# Fitting an antibody to a WGR domain

A binder at this site has to cover exposed hydrophobic side chains while accommodating the charged groups and open backbone around them. The target is a WGR domain-containing protein from Thiotrichaceae, and the binder is an antibody Fv. All structures and outcomes here are computed predictions, untested by experiment.

Target sequence: MIKIWINKKTRRHYTAHFQEDLLGDLILVQSWGSLDSGVGRIQKRLMQNKREGFLAVEAISRTRKKHKYTLINKEAKSGQ

Starting design: VH: EVQLVESGGGLVQPGGSLRLSCAASGFTLSNFDIHWVRQAPGKGLEWVAVVLPRFNVTNYADSVKGRFTISADTSKNTAYLQMNSLRAEDTAVYYCSRIGRSTPGAFLYWGQGTLVTVSS VL: DIQMTQSPSSLSASVGDRVTITCRASQDIDDDLAWYQQKPGKAPKLLIYSADSLQSGVPSRFSGSRSGTDFTLTISSLQPEDFATYYCQQSKDPYFATTFGQGTKVEIK

Structure prediction before any mutation:
């Protein structure tokens, strides 16, 4: 699962997806920046469990909506 | 200088296929949503499709869904429109277009257009 | 799907006239509306973006305005080079879809 948000007016992007490492740990991968530059900043956060991961993405979604980002993604495989 | 150049138009029979190209120069293709807009002879403008190349996100007008596929090759700085199952009503000049950095949603840059004629 | 209803379909006017063209959106689109001019055999040219912002290099006789879901393009004093077809375009759709009005042909008397 990957989520992609864009603010069309400011030309900024934000993404969030999950990865699993070789130990089975759940990693939330976030990236953001200007569409006029490359990937931008990347942050990885270890999640204690799937529920923490879900709540983290919901919080991101609320913040992106508050800042007038639009979720534009179609579903993509997580970690790919 | 931002430029968009369409190519690949021509005469095709109904049910046939064509691939249009939109060669971009003066900007990095993956930084922008790239659109196709068409205009049938003597008719108005009709939006066809969009690609956001960085994210491989696409959208289509209902009139072309399932028949047309928009794509991009960022290594060639070029967008494409694959048109399958062509119909007479697809006859049009096809433009590719890009927004301005300060004109969100509005198409500041247009190519010259390429003519597609679908006729027996 | 957001529909744009543009009127009139055509009009004739004299040099110096004030010309008004309208578009109505089928739902609220905020200020996410643009106006284009197109001459025969040419690609469209952007005139107005964000409902009322004049694109660089466009003469100041062109202006845009909004009242709710009704949008207006005004040419304050028509010039011979303004003979063209004009289109509105909404860009409110969050998935980057867009729609154009059907166009208004302006003919010089």
């Amino acid at each position: 699962m990957i989520k992609i948000w864009i603010n069309k007016k400011t030309r900024r992007h934000y993404t969030a997806h999950f990865q699993e490492d070789l130990l089975g740990d759940l990693i939330l991968v976030q990236s953001w920046g200007s569409l006029d530059s490359g990937v931008g900043r990347i942050q990885k956060r270890l999640m204690q469990n799937k529920r923490e991961g879900f709540l983290a993405v919901e919080a991101i979604s609320r913040t992106r909506k508050k800042h007038k980002y639009t979720l534009i993604n179609k579903e993509a495989k997580s970690g790919q | 200088e931002v430029q968009l150049v369409e190519s690949g138009g021509g005469l095709v029979q109904p049910g046939g296929s064509l691939r249009l190209s939109c060669a971009a120069s003066g900007f990095t293709l993956s930084n922008f949503d790239i659109h196709w807009v068409r205009q049938a002879p003597g008719k108005g403008l009709e939006w066809v499709a969009v690609v956001l190349p960085r994210f491989n996100v696409t959208n289509y007008a209902d009139s072309v869904k399932g028949r047309f596929t928009i794509s991009a090759d960022t290594s060639k700085n070029t967008a494409y429109l694959q048109m399958n199952s062509l119909r007479a009503e697809d006859t049009a000049v096809y433009y590719c277009s890009r927004i301005g950095r300060s004109t969100p949603g509005a198409f500041l840059y247009w190519g010259q257009g390429t003519l597609v004629t679908v006729s027996s | 799907d957001i529909q744009m209803t543009q009127s009139p379909s055509s009009l004739s006017a004299s040099v110096g006239d004030r010309v008004t063209i309208t578009c109505r959106a089928s739902q609220d689109i905020d200020d996410d509306l643009a106006w284009y001019q197109q001459k025969p055999g040419k690609a469209p040219k952007l005139l107005i973006y964000s409902a009322d912002s004049l694109q660089s290099g466009v003469p100041s006789r062109f202006s845009g305005s909004r009242s709710g879901t009704d949008f207006t393009l005004t040419i304050s004093s028509l010039q011979p080079e303004d003979f063209a077809t004009y289109y509105c375009q909404q860009s409110k759709d969050p998935y980057f879809a867009t729609t154009f009005g059907q166009g208004t042909k302006v003919e010089i008397k």

Numbering is sequential along each chain. Antibody residues are marked heavy or light, and all others belong to the target. The site mixes nonpolar I4, I6, L35 and I72 with basic K8, K9 and R11 and acidic D36. Each mutant is compared with the parent sequence, the best design so far, and its changes are carried forward only if it improves on that parent.

## 1. Heavy F55->Y

Q: Heavy F55, in CDR-H2, rests against target I4, I6, H13 and L35. Is heavy F55->Y deleterious to binding?

A: No, it is predicted to be advantageous, and the mutant becomes the parent sequence. The ring trades H13 for I72, while heavy R54 loses its hydrogen bonds to the S37 and G38 backbone. The altered packing may suit this pose, though these mixed shifts offer no clear explanation.

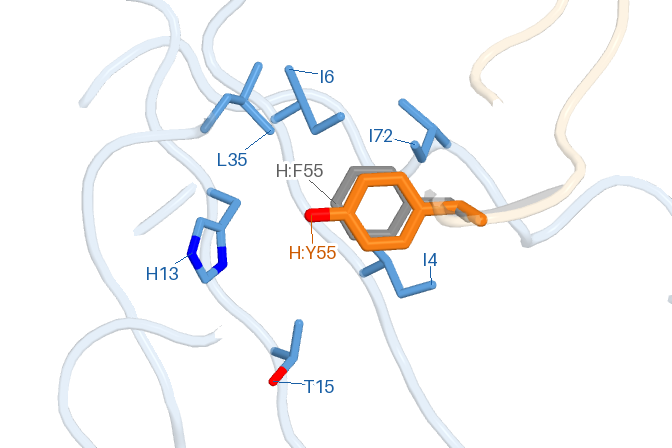
Heavy F55->Y near I4, I6, H13, L35 and I72, with the old side chain gray, the new one orange and target residues blue. Only one of the repeated predictions is pictured each time, with dashes for its possible hydrogen bonds; the description keeps to bonds found in a majority of the models.

## 2. Light F96->Y/A97->G

Q: In CDR-L3, light F96 touches target K8, and light A97 has no lasting contact. Which binds more strongly, light F96->Y/A97->G or the parent sequence?

A: The mutant is predicted to be stronger, and both changes are kept. The pose shifts, and light Y96 lies against I72 and K74, hydrogen bonding to the backbone from L71 through K74. Heavy Y55 leaves I6 and L35 for T15 and a hydrogen bond to H13. The new hydroxyl plausibly anchors the loop, and glycine, still without steady contact, may help it bend, but neither change is tested alone.

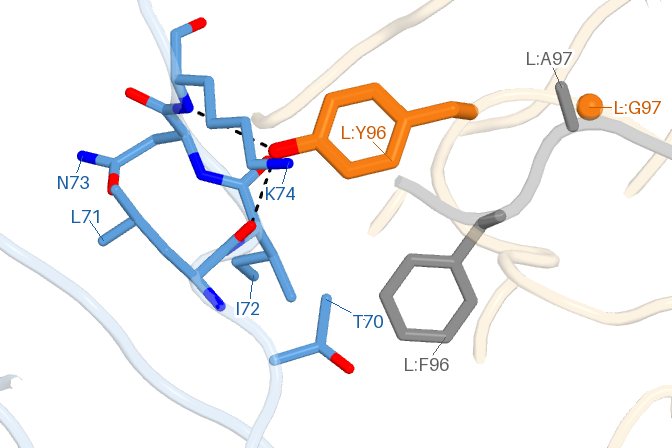
Light F96->Y/A97->G beside target T70 through K74, with the old binder laid onto the new pose.

## 3. Heavy P104->L

Q: Heavy P104, in CDR-H3, sits against target K8 and K9. Does heavy P104->L leave binding increased, decreased or unchanged?

A: Predicted binding is decreased. Leucine reaches K9 but loses K8. Proline's compact, rigid ring probably helps shape the loop against these lysines.

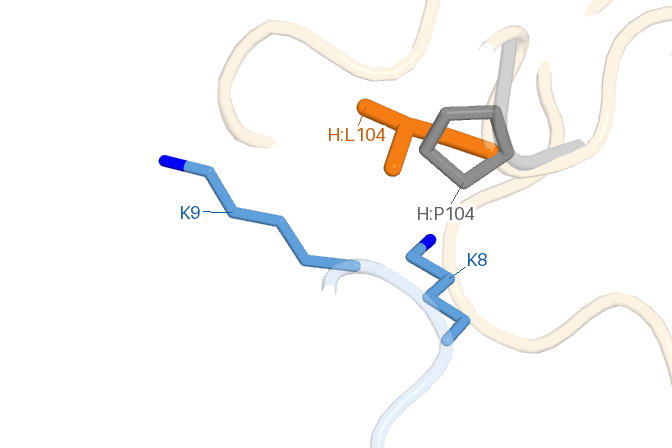
Heavy P104->L beside target K8 and K9.

## 4. Heavy N31->E

Q: Heavy N31, in CDR-H1, touches target L35 and D36, and its backbone hydrogen bonds to R11. Is heavy N31->E deleterious?

A: No, it is predicted to be neutral, so the parent stays. Glutamate loses L35 and puts negative charge near D36, but the bond to R11 survives. That bond needs no particular side chain, which may explain the tolerance.

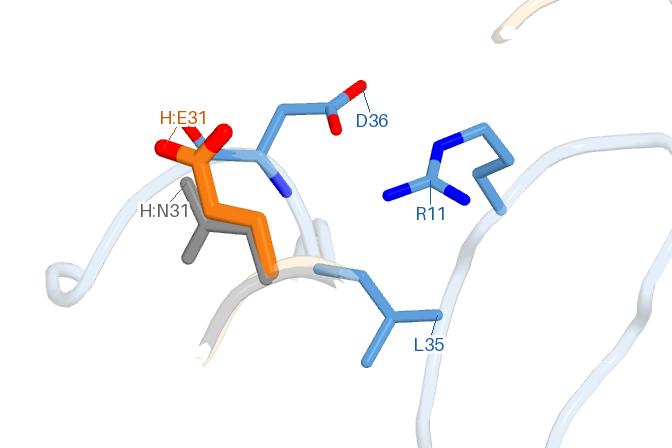
Heavy N31->E with target R11, L35 and D36.

## 5. Light Y95->V

Q: Light Y95, in CDR-L3, spans target I6, K8 and I72. Which binds more strongly, light Y95->V or the parent sequence?

A: The parent, by a large predicted margin. Valine retains only I72, and neighboring light Y96 loses its hydrogen bonds to the I72 and K74 backbone. A short, branched side chain seems unable to cover this surface or support its neighbor.

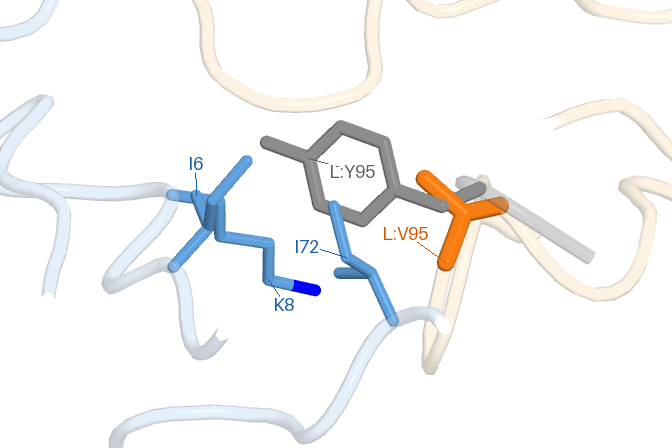
Light Y95->V with target I6, K8 and I72.

## 6. Heavy F32->W

Q: Heavy F32, in CDR-H1, leans on target R11. Is binding increased, decreased or unchanged by heavy F32->W?

A: Computed binding is about unchanged, and the change is not kept. Tryptophan also meets R11. Aromatic faces pair well with arginine, and the larger ring apparently adds little.

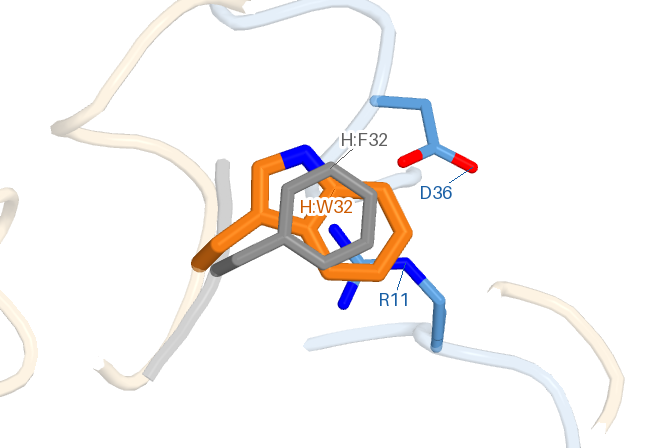
Heavy F32->W near target R11 and D36.

## 7. Heavy F32->V

Q: The parent still has heavy F32 against target R11. Is heavy F32->V deleterious?

A: Yes, it is predicted to be deleterious. Valine makes no stable contact, and heavy N31 loses L35. Together with the tryptophan result, this suggests that the position needs the reach or flat face of a ring.

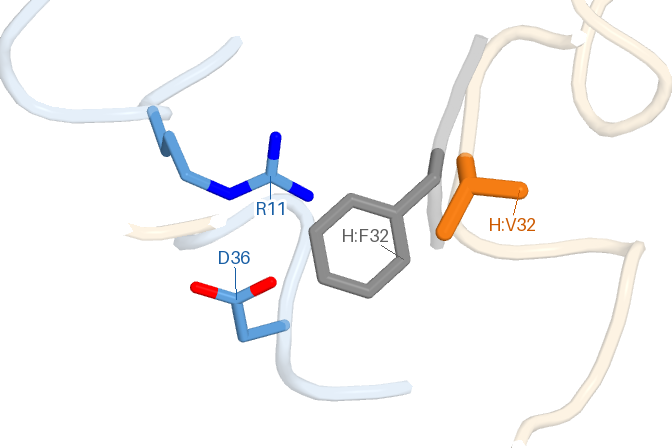
Heavy F32->V near target R11 and D36.

## 8. Heavy Y55->R / light S91->R

Q: Heavy Y55 touches target I4, H13 and T15 and hydrogen bonds to H13, while the backbone of light S91, in CDR-L3, bonds to K8. Which binds more strongly, heavy Y55->R / light S91->R or the parent sequence?

A: The parent is predicted to bind far more strongly. The mutant cannot be placed reliably, so its contacts are unknown. Added positive charge near a basic site, or loss of the ring, could be responsible, and neither change can be singled out.

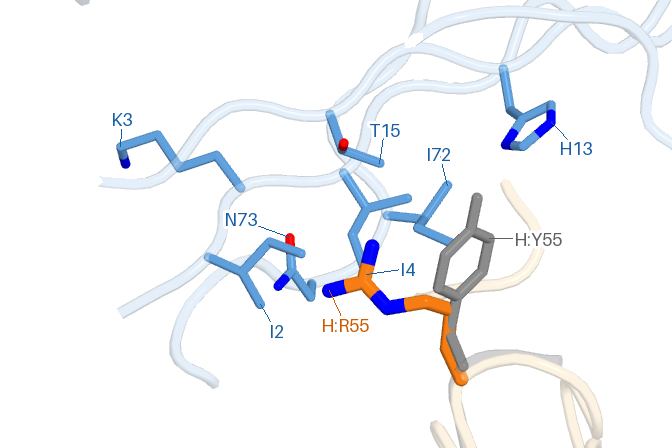
Heavy Y55->R, laid onto the parent's pose, near target I4, H13, T15 and I72.

## 9. Light P94->L

Q: Light P94, in CDR-L3, contacts target K8. Does light P94->L increase binding, decrease it or leave it unchanged?

A: It is essentially unchanged in the prediction, and proline stays. Leucine also touches K8, so either nonpolar side chain seems adequate.

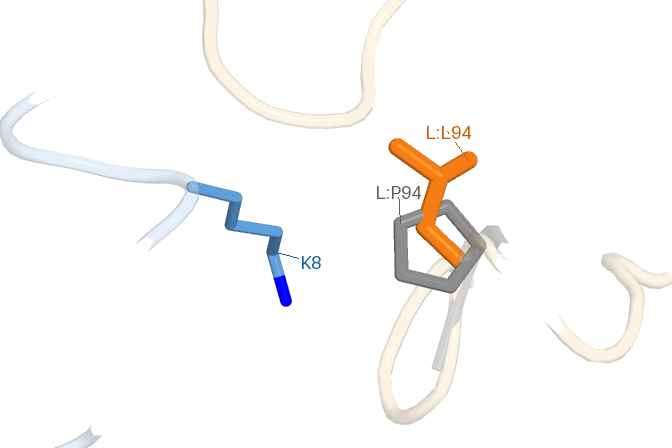
Light P94->L beside target K8.

## 10. Heavy L52->R / light Y96->D

Q: Heavy L52, in CDR-H2, grazes target I6 and I72, while light Y96 hydrogen bonds along the backbone from L71 to K74. How does heavy L52->R / light Y96->D rank against the parent sequence?

A: The parent's modelled binding is much stronger, and no dependable pose emerges for the mutant. Aspartate is probably too short to replace tyrosine, and arginine would bring charge to a hydrophobic patch. Their effects cannot be separated.

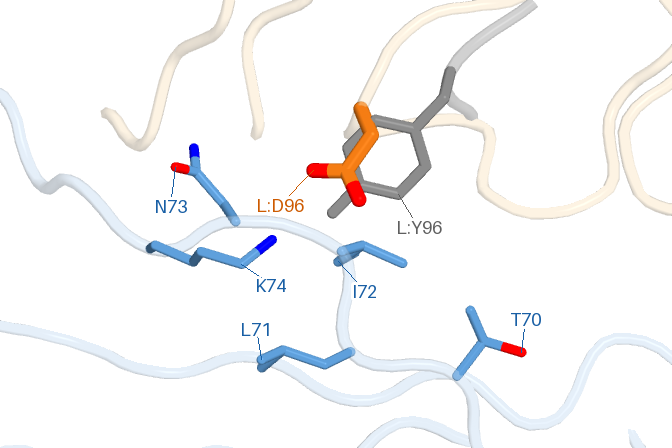
Light Y96->D with target T70 through K74.

## 11. Heavy P104->R

Q: Heavy P104 lies against target K8 and K9. Is heavy P104->R deleterious?

A: Yes, severely so in the prediction, which leaves the pose uncertain. As with leucine, the loop loses proline's constraint, and repulsion from the lysines may explain the larger penalty.

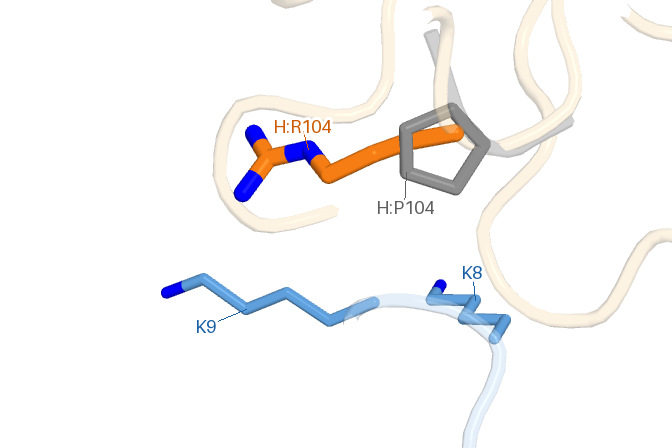
Heavy P104->R with target K8 and K9.

## 12. Light Y95->I

Q: Light Y95 covers target I6, K8 and I72. Is binding increased, decreased or unchanged by light Y95->I?

A: Predicted binding is sharply decreased. Isoleucine holds only I72, and light Y96 loses its hydrogen bonds to the N73 and K74 backbone. This echoes valine, suggesting that hydrophobicity alone cannot replace the ring's breadth.

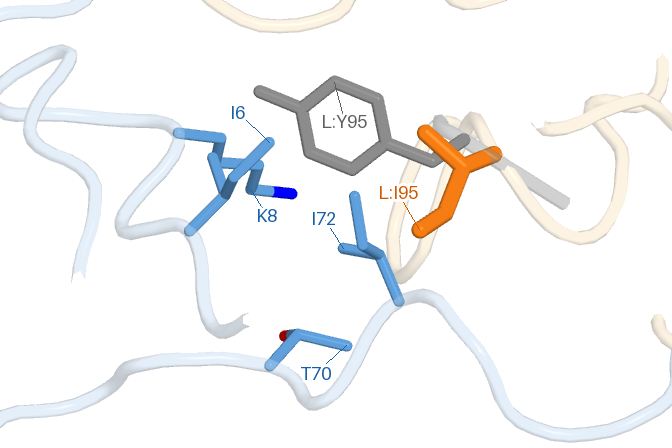
Light Y95->I among target I6, K8, T70 and I72.

## 13. Heavy I99->W

Q: Heavy I99, in CDR-H3, only brushes target R11. Is heavy I99->W deleterious?

A: Yes, computed binding is weaker. Tryptophan makes just a glancing contact with K8, and the backbone of light K92 loses its hydrogen bond to that lysine. The added bulk may disturb how K8 is held.

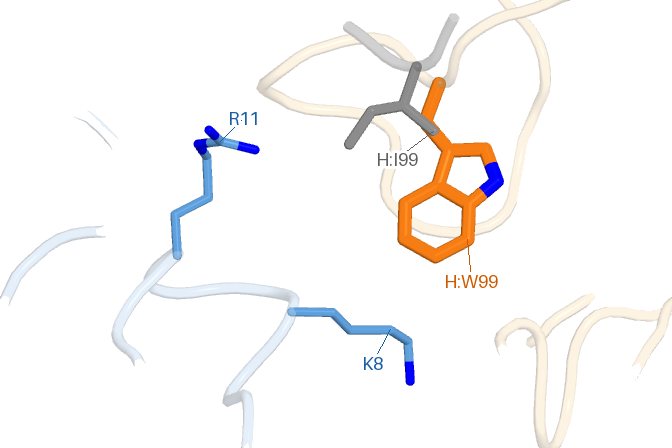
Heavy I99->W near target K8 and R11.

## 14. Light K92->D

Q: Light K92, in CDR-L3, hydrogen bonds to target K8 through its backbone. Which binds more strongly, light K92->D or the parent sequence?

A: The parent is expected to bind far more strongly, and the mutant has no trustworthy pose. An acid near K8 might look attractive, and the contacts do not explain the loss. One possibility is that the loop changes shape.

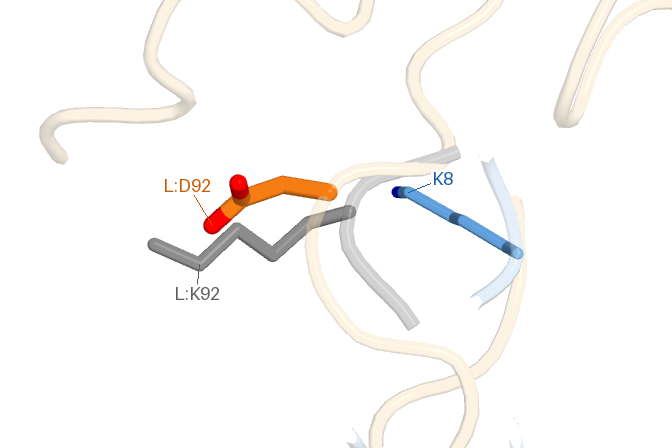
Light K92->D, laid onto the parent's pose, beside target K8.

## 15. Heavy V57->P / light D32->Q

Q: Heavy V57, in CDR-H2, touches target I72, and light D32, in CDR-L1, forms a salt bridge with K8. Does heavy V57->P / light D32->Q leave binding increased, decreased or unchanged?

A: Predicted binding is greatly decreased, and the pose is unresolved. Glutamine cannot form the salt bridge, and proline may distort CDR-H2. Either or both could account for the drop.

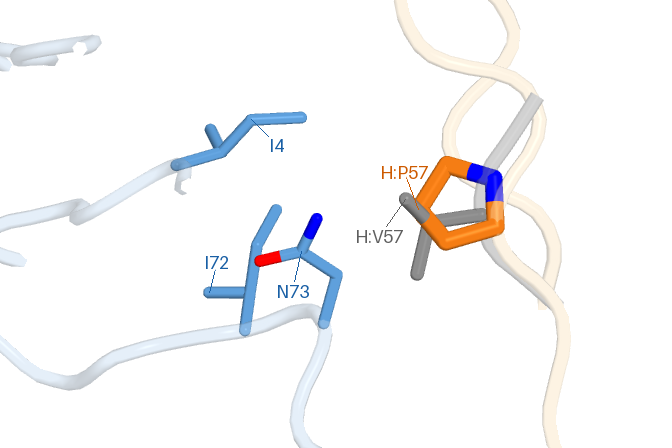
Heavy V57->P, laid onto the parent's pose, near target I4, I72 and N73.

## 16. Heavy Y55->F

Q: Heavy Y55 meets target I4, H13 and T15, with a hydrogen bond to H13. Is heavy Y55->F deleterious?

A: No, it is predicted to be advantageous, and the change is kept. Phenylalanine settles against I4, I6, H13 and L35, and heavy R54 gains a hydrogen bond to the S34 backbone. This reverses mutant 1, but the light chain has changed in between. In the shifted pose tyrosine no longer touches I6 or L35, and recovering that packing probably outweighs its hydrogen bond.

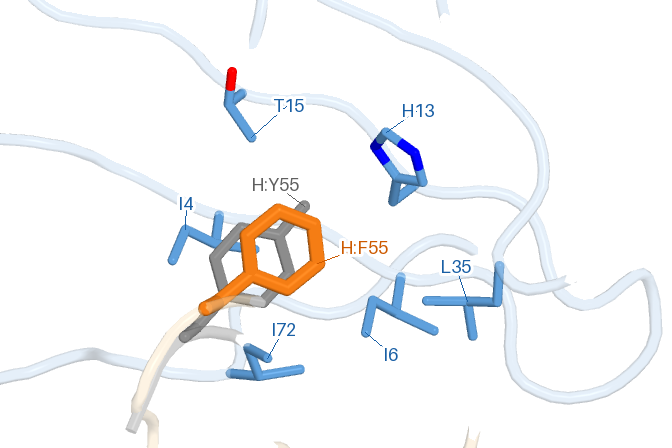
Heavy Y55->F among target I4, I6, H13, T15 and L35.

## The resulting design

Mutant 16 is the best design overall, with far better predicted binding than the start. Its only net changes are light F96->Y/A97->G.

Final sequence: VH: EVQLVESGGGLVQPGGSLRLSCAASGFTLSNFDIHWVRQAPGKGLEWVAVVLPRFNVTNYADSVKGRFTISADTSKNTAYLQMNSLRAEDTAVYYCSRIGRSTPGAFLYWGQGTLVTVSS VL: DIQMTQSPSSLSASVGDRVTITCRASQDIDDDLAWYQQKPGKAPKLLIYSADSLQSGVPSRFSGSRSGTDFTLTISSLQPEDFATYYCQQSKDPYYGTTFGQGTKVEIK

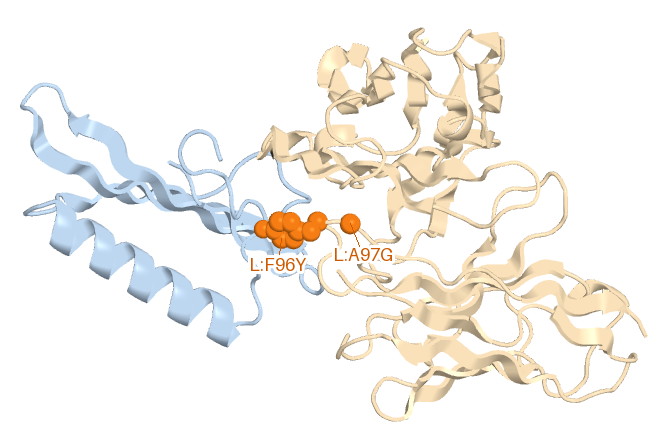
The whole final complex, with the target pale blue, the binder pale orange and side chains that differ from the start as orange spheres.

## What this target wants from a binder

The predictions favor aromatic residues with distinct jobs. Light Y95 spans target I6, K8 and I72, and light Y96, introduced together with light G97, engages the backbone from L71 to K74. With that light chain, phenylalanine is preferred to tyrosine at heavy 55, against I4, I6, H13 and L35. Heavy 32 accepts phenylalanine or tryptophan against R11.

The favored design surrounds target K8 with acidic light D32, the backbone of light S91 and K92, and compact heavy P104. Heavy R54 bonds to the target backbone and heavy R101 pairs with D36, though neither is varied here. Heavy 31 tolerates glutamate and light 94 tolerates leucine, without gain.

The predictions argue against branched aliphatic residues in place of the rings at light 95 and heavy 32, tryptophan at heavy 99, and replacement of heavy P104. Every mutant that adds arginine fares far worse, although only heavy P104->R isolates the effect. Light K92->D also fares far worse, so net charge alone is a poor guide to this site.